Q: How can a nanobody hold a site made of an exposed strand edge, which offers backbone hydrogen bonds, and a greasy helix face bordered by charges? The target is a KTSC domain-containing protein from Gammaproteobacteria.

Target sequence: MTDCFELSDAKLMQENGVISKVEIITEESNGYVITFLGKNGQQFYLKTQRGSIRYFKTLDSAFNTIQSLGYDVSKLVVVNKGE

Starting nanobody: EVQLLESGGGLVQAGDSLRLSCAASGRGANAVVMGWFRQAPGKEREFVAAILSFGGLTYYADSVKGRFTISRDNAKNTVYLQMNSLKPEDTAIYYCAASRIVILDDVRSREQYDYWGQGTQVTVSS

The two are predicted to dock like this:
Amino acid sequence: MTDCFELSDAKLMQENGVISKVEIITEESNGYVITFLGKNGQQFYLKTQRGSIRYFKTLDSAFNTIQSLGYDVSKLVVVNKGE
Amino acid sequence: EVQLLESGGGLVQAGDSLRLSCAASGRGANAVVMGWFRQAPGKEREFVAAILSFGGLTYYADSVKGRFTISRDNAKNTVYLQMNSLKPEDTAIYYCAASRIVILDDVRSREQYDYWGQGTQVTVSS
Repeated sequence: MTDCFELSDAKLMQENGVISKVEIITEESNGYVITFLGKNGQQFYLKTQRGSIRYFKTLDSAFNTIQSLGYDVSKLVVVNKGE
Repeated sequence: EVQLLESGGGLVQAGDSLRLSCAASGRGANAVVMGWFRQAPGKEREFVAAILSFGGLTYYADSVKGRFTISRDNAKNTVYLQMNSLKPEDTAIYYCAASRIVILDDVRSREQYDYWGQGTQVTVSS
């Protein structure tokens, strides 16, 4: 079972300094996902309010969401596989 | 694969402007960062400017800031470098570079870029 958090939970985790890394990754035909690496080494995905992994259709929308968290985007990793 | 084709180089006088273009082909639509480096005779290849495919983010070397402007036409997979107020020290071969992976903190590093064009000569006489 994949660990997932809503935007509000991710915002709180960021404010508390527990996120070490954020990535935007392509998921092929499904678009882009945002993943987080916690300082404890755990990885989790951003989810919708309905509980599924949140997919973004554009890099801009994913990027804007990460900016809303207050994350230092200079450390952001973006991977566009493009298959 | 990504193939990069530069154009727009030439011989100009100090104070002139020049516009370089770099067209990406193949899997070039997947580049998340494109940029320009330059290499003068006897020197290492140095960062000039870069642009991300998202966020409206651009980056410049201090030596060109305020004189050069990088832009991107996503529909054409083409980046441009508008070079104004050219100086003799801007003389170099200008290389287009691209990557499908970016760490935003590393955009100025040559190692960030996987794909390189063949280069276009820019010569600025005094």

A: It has to pair with the strand while covering the nonpolar surface beside it. The structures and binding effects discussed here are all computed, not measured. Numbering runs sequentially along each chain rather than following an antibody scheme.

At the start, the binder's CDR3 residues R100, V102, L104 and D105 pair backbone to backbone with target N80, V78, L76 and S74, respectively. In CDR2, F54 and L57 rest against the helix at target F63. In CDR1, V32 touches target V78 and N80.

Q: Each trial changes binder residues in the parent, the best design so far. What does G55A+D105N do?

A: Predicted binding is about the same. A55 keeps the backbone hydrogen bond to target D60 and adds contact with F63. N105 still pairs with target S74 but gives up the salt bridge to K75, and binder V32 loses touch with N80. Gains and losses may cancel, so the parent stays.

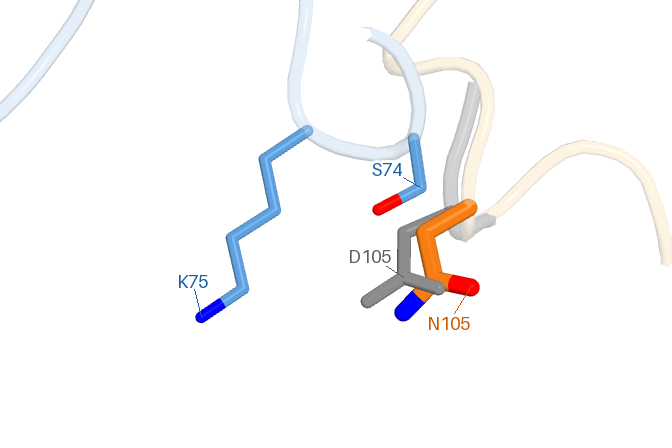
D105N beside target S74 and K75, with the old side chain gray, the new one orange and target residues blue. Each close-up shows one of several predicted models, with close polar atoms joined by dashes; the discussion ignores those that don't recur across predictions.

Q: What about G55I+R100K?

A: Predicted binding is far weaker, with no reliable placement on the target. In the parent, G55 bonds to target D60, and R100 to N80 and the K81 backbone. A branched isoleucine may crowd the helix, though the lysine could also contribute.

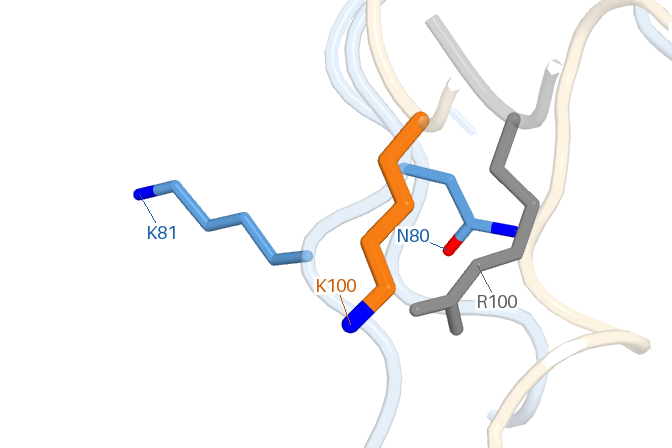
R100K near target N80 and K81.

Q: And V33A+L57T+I103N+D106R?

A: This is predicted to weaken binding. T57 loses leucine's contact with target F63, and binder D105 loses its packing on S74 and salt bridge to K75. N103 still touches target V77, while positions 33 and 106 make no lasting contact before or after. Reduced cover of the helix is one plausible cause.

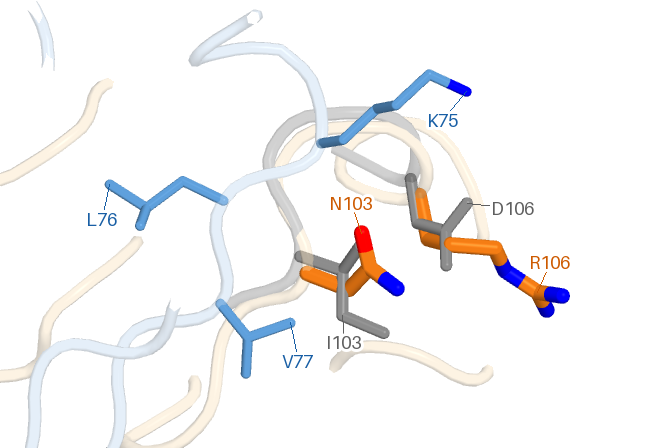
I103N and D106R, with target K75, L76 and V77.

Q: How does V102K+D105W fare?

A: The predicted effect is strongly negative, and the binding geometry becomes uncertain. Both positions belong to the strand pairing. Lysine brings a charge where valine lay against target V78, and tryptophan puts a large ring by S74. Either might disrupt it.

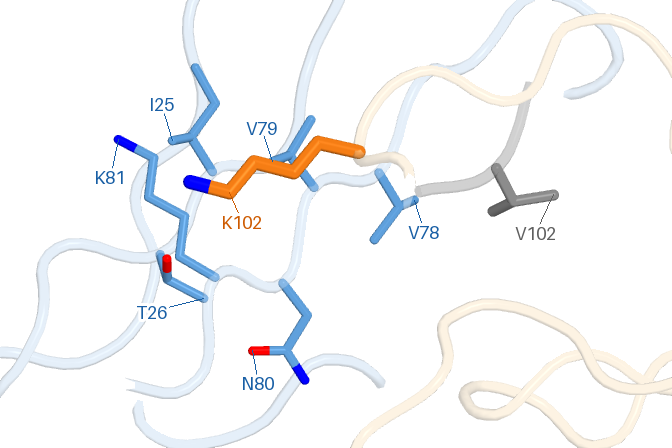
V102K laid onto the parent's pose, near target V78, V79 and N80.

Q: What happens with F54I+D105P?

A: It is predicted to bind far worse, without a dependable pose. F54 spans target L59, F63 and V78, which the smaller isoleucine may not manage. Proline has no backbone NH and restricts the chain, so it could upset the pairing with S74.

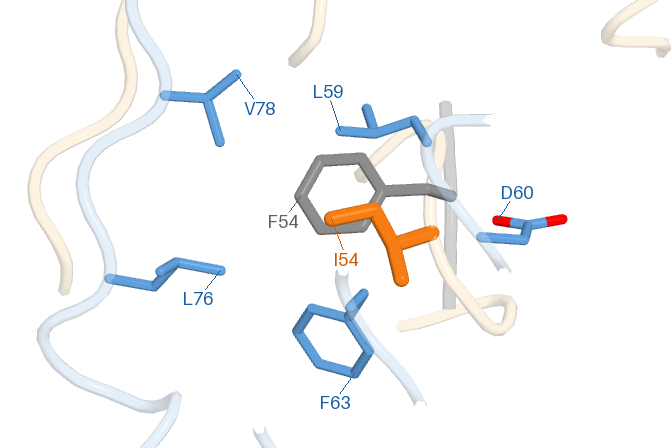
F54I among target L59, F63 and V78.

Q: And G55L+L57M, both in CDR2?

A: Predicted binding is much weaker, and no clear arrangement emerges. The parent's G55 bonds to target D60 while L57 leans on F63. Leucine may be too large so near the helix, but methionine's part cannot be separated.

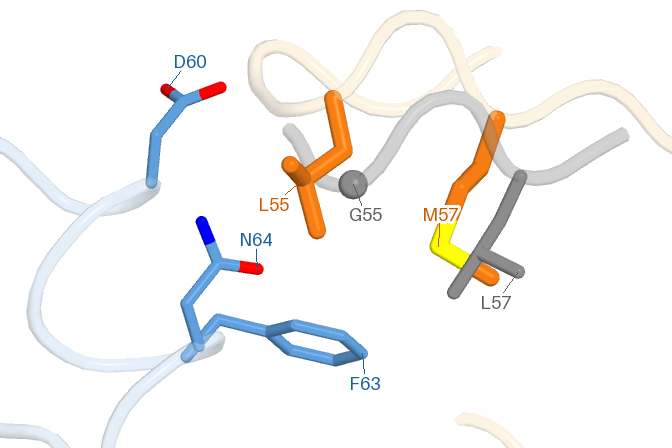
G55L and L57M beside target D60, F63 and N64.

Q: What does G55A+I103T give?

A: Predicted binding is stronger, and this becomes the parent. A55 again adds contact with target F63 while keeping its bond to D60. T103 touches V77 as isoleucine did, and binder D105 gains a hydrogen bond to S74. A methyl group seems to fit against the helix, and threonine keeps the branched shape that suits strands, though neither change is tested alone.

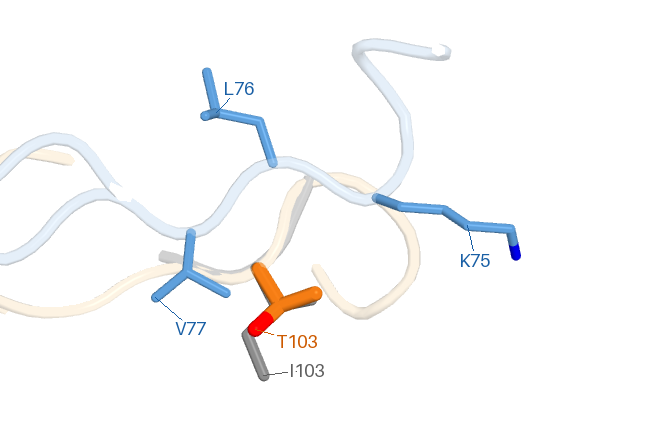
I103T next to target K75, L76 and V77.

Q: On that parent, what about I101M+S109R?

A: Predicted binding is essentially unchanged, so neither is kept. M101 reaches target V77 as well as the V79 that isoleucine touched, with no evident benefit. Position 109 has no stable target contact as either residue.

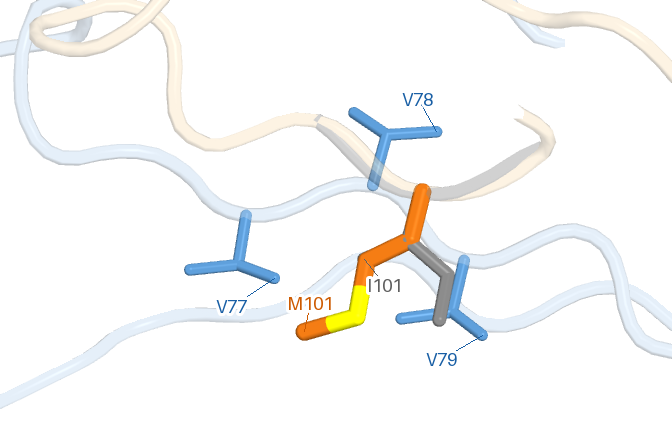
I101M with target V77, V78 and V79.

Q: And R100N+I101M?

A: The predicted effect is roughly neutral, and the parent stands. N100 retains the backbone pairing with target N80 but lacks arginine's bond to K81. M101 touches only V79 here. The long, charged side chain at 100 appears dispensable.

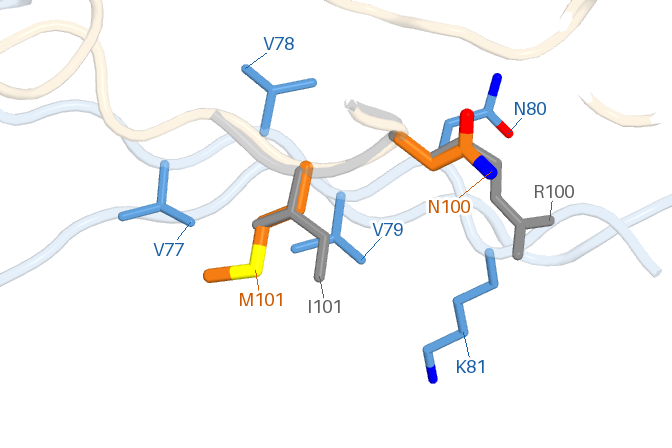
R100N and I101M along target V77 to K81.

Q: How about V32I+V33A+I101M+D105N?

A: This set is predicted to strengthen binding, and all four changes carry forward. I32 extends from target V78 to N80, M101 covers V77 and V79, and A33 makes no steady contact. N105 keeps its backbone pairing with S74 but drops the extra hydrogen bond. Binder L104 gains packing on L76, while V102 loses its packing on V78. Broader cover of the strand may explain the gain, but no single change can claim it.

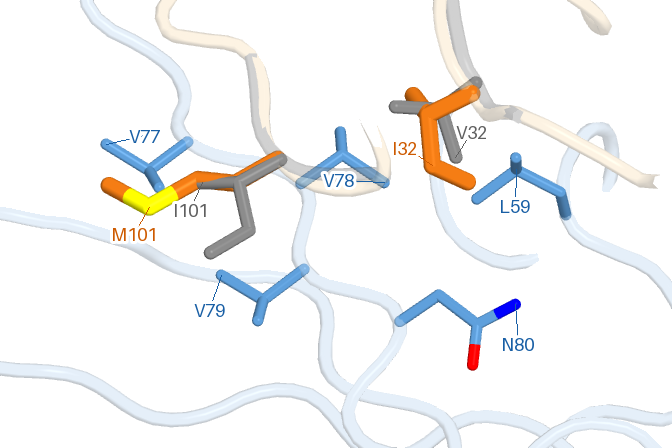
V32I and I101M, with target L59 and V77 to N80.

Q: What does G28N+I32L+T103N+L104V do?

A: Predicted binding is far weaker. L32 loses target N80, N103 loses K75, and the shorter V104 no longer reaches V73. Position 28 stays out of contact. Binder V102 regains packing on V78, but R100, M101 and N105 each shed a contact. The interface seems to loosen along much of the strand.

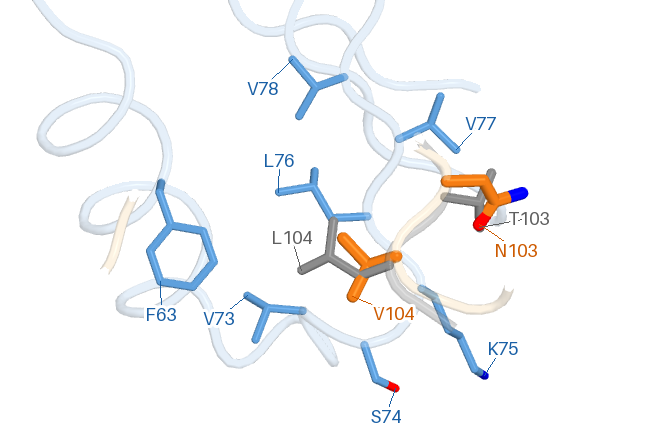
L104V and T103N, with target F63 and V73 to V78.

Q: And I32L+N105H?

A: The predicted effect is sharply negative. Yet L32 adds target V79 to its V78 and N80 contacts, H105 adds a hydrogen bond to the S74 backbone, and binder V102 packs against V78 again. These contacts do not explain the decline.

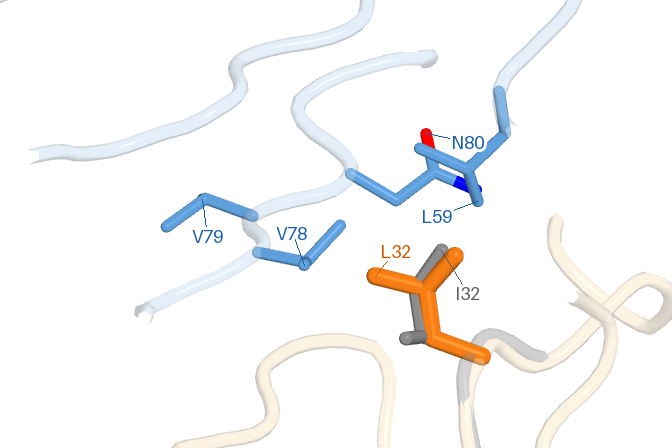
I32L near target L59, V78, V79 and N80.

Q: What about R27D+S53D+L57D+V102I?

A: It is predicted to bind much worse, with no trustworthy pose. In the parent, R27 touches target E83, S53 grazes L59, L57 lies on F63, and V102 pairs with V78. The new aspartates may repel target E83 and D60 or put charge against nonpolar surface. The isoleucine's share is unknown.

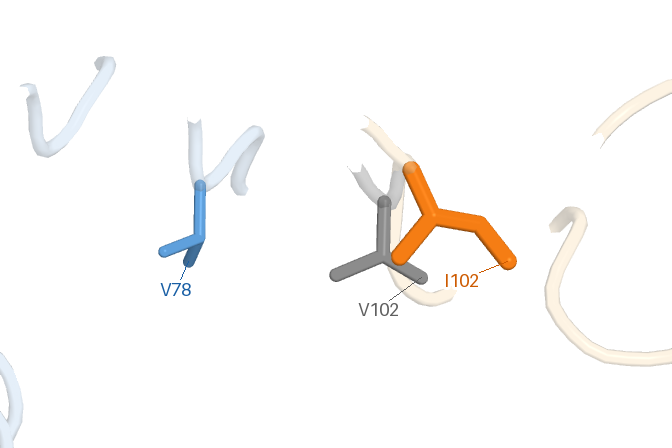
V102I laid onto the parent's pose beside target V78.

Q: How does I32S+L104F fare?

A: Predicted binding is much weaker, and the complex is poorly defined. Serine is probably too small and polar to replace I32 against target V78 and N80. Phenylalanine may not fit where L104 nestles among V73, S74 and L76.

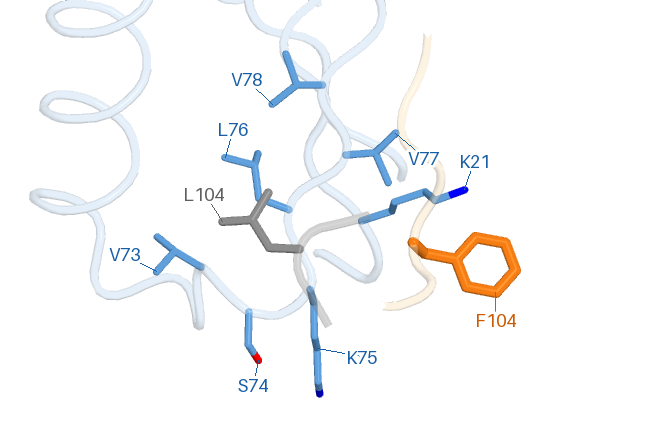
L104F laid onto the parent's pose, near target V73, S74 and L76.

Q: And I32L+L104Y?

A: This is predicted to weaken binding greatly, again leaving the placement unresolved. Tyrosine could crowd leucine's space by target V73 and L76. However, I32L also appears in two other poor variants, so the ring cannot take all the blame.

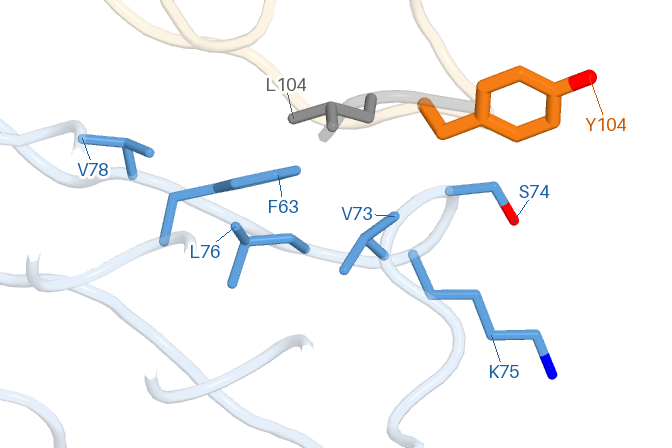
L104Y with target F63, V73, S74 and L76.

Q: What does R100N+N105G give?

A: The predicted effect is positive, and both changes are kept. N100 gives up arginine's bond to the target G82 backbone, but adds a hydrogen bond and packing to its backbone pairing with N80. G105 loses packing on S74 while still pairing with it. R100N made no evident difference alongside I101M earlier, so the gain may depend on glycine or on the changed parent.

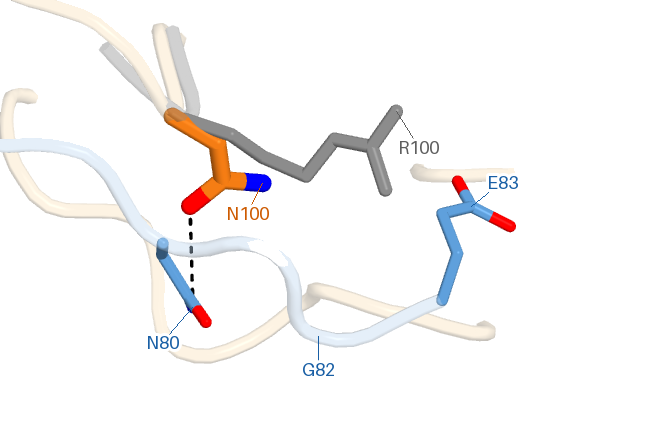
R100N near target N80, G82 and E83.

Q: Which design comes out best overall?

A: That one, with V32I+V33A+G55A+R100N+I101M+I103T+D105G relative to the start. It is predicted to bind far better than the starting nanobody, through a confidently modelled interface.

Final sequence: EVQLLESGGGLVQAGDSLRLSCAASGRGANAIAMGWFRQAPGKEREFVAAILSFAGLTYYADSVKGRFTISRDNAKNTVYLQMNSLKPEDTAIYYCAASNMVTLGDVRSREQYDYWGQGTQVTVSS

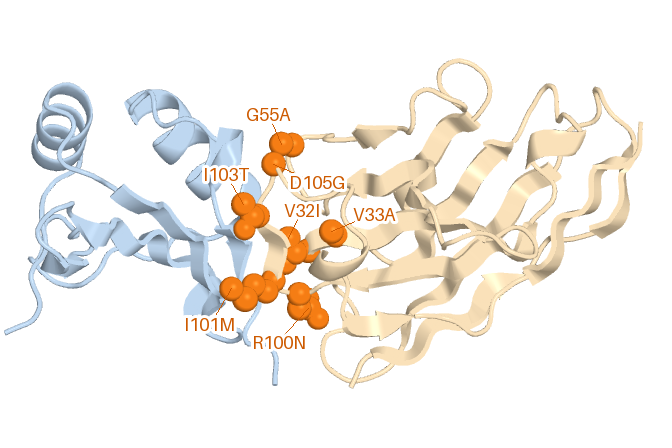
The final complex, with the target pale blue, the binder pale orange and side chains that differ from the start as orange spheres.

Q: So what does this target want from a binder?

A: The predictions favor a CDR3 whose positions 100, 102, 104 and 105 pair with the target backbone at N80, V78, L76 and S74. Asparagine suits 100, valine 102, leucine 104, and glycine or another modest residue 105, where a salt bridge appears unnecessary. Between them, methionine or isoleucine at 101 and threonine at 103 cover target V79 and V77.

On the helix, they favor aromatic F54, small A55 and nonpolar L57 around target F63. In CDR1, I32 covers target V78 and N80, while R27 forms a salt bridge with E83.

They disfavor bulk at 55, rings at 104 or 105, leucine or serine at 32, charge at 102, and polar replacements at 57. Because every trial combines changes, these preferences are inferences rather than isolated effects.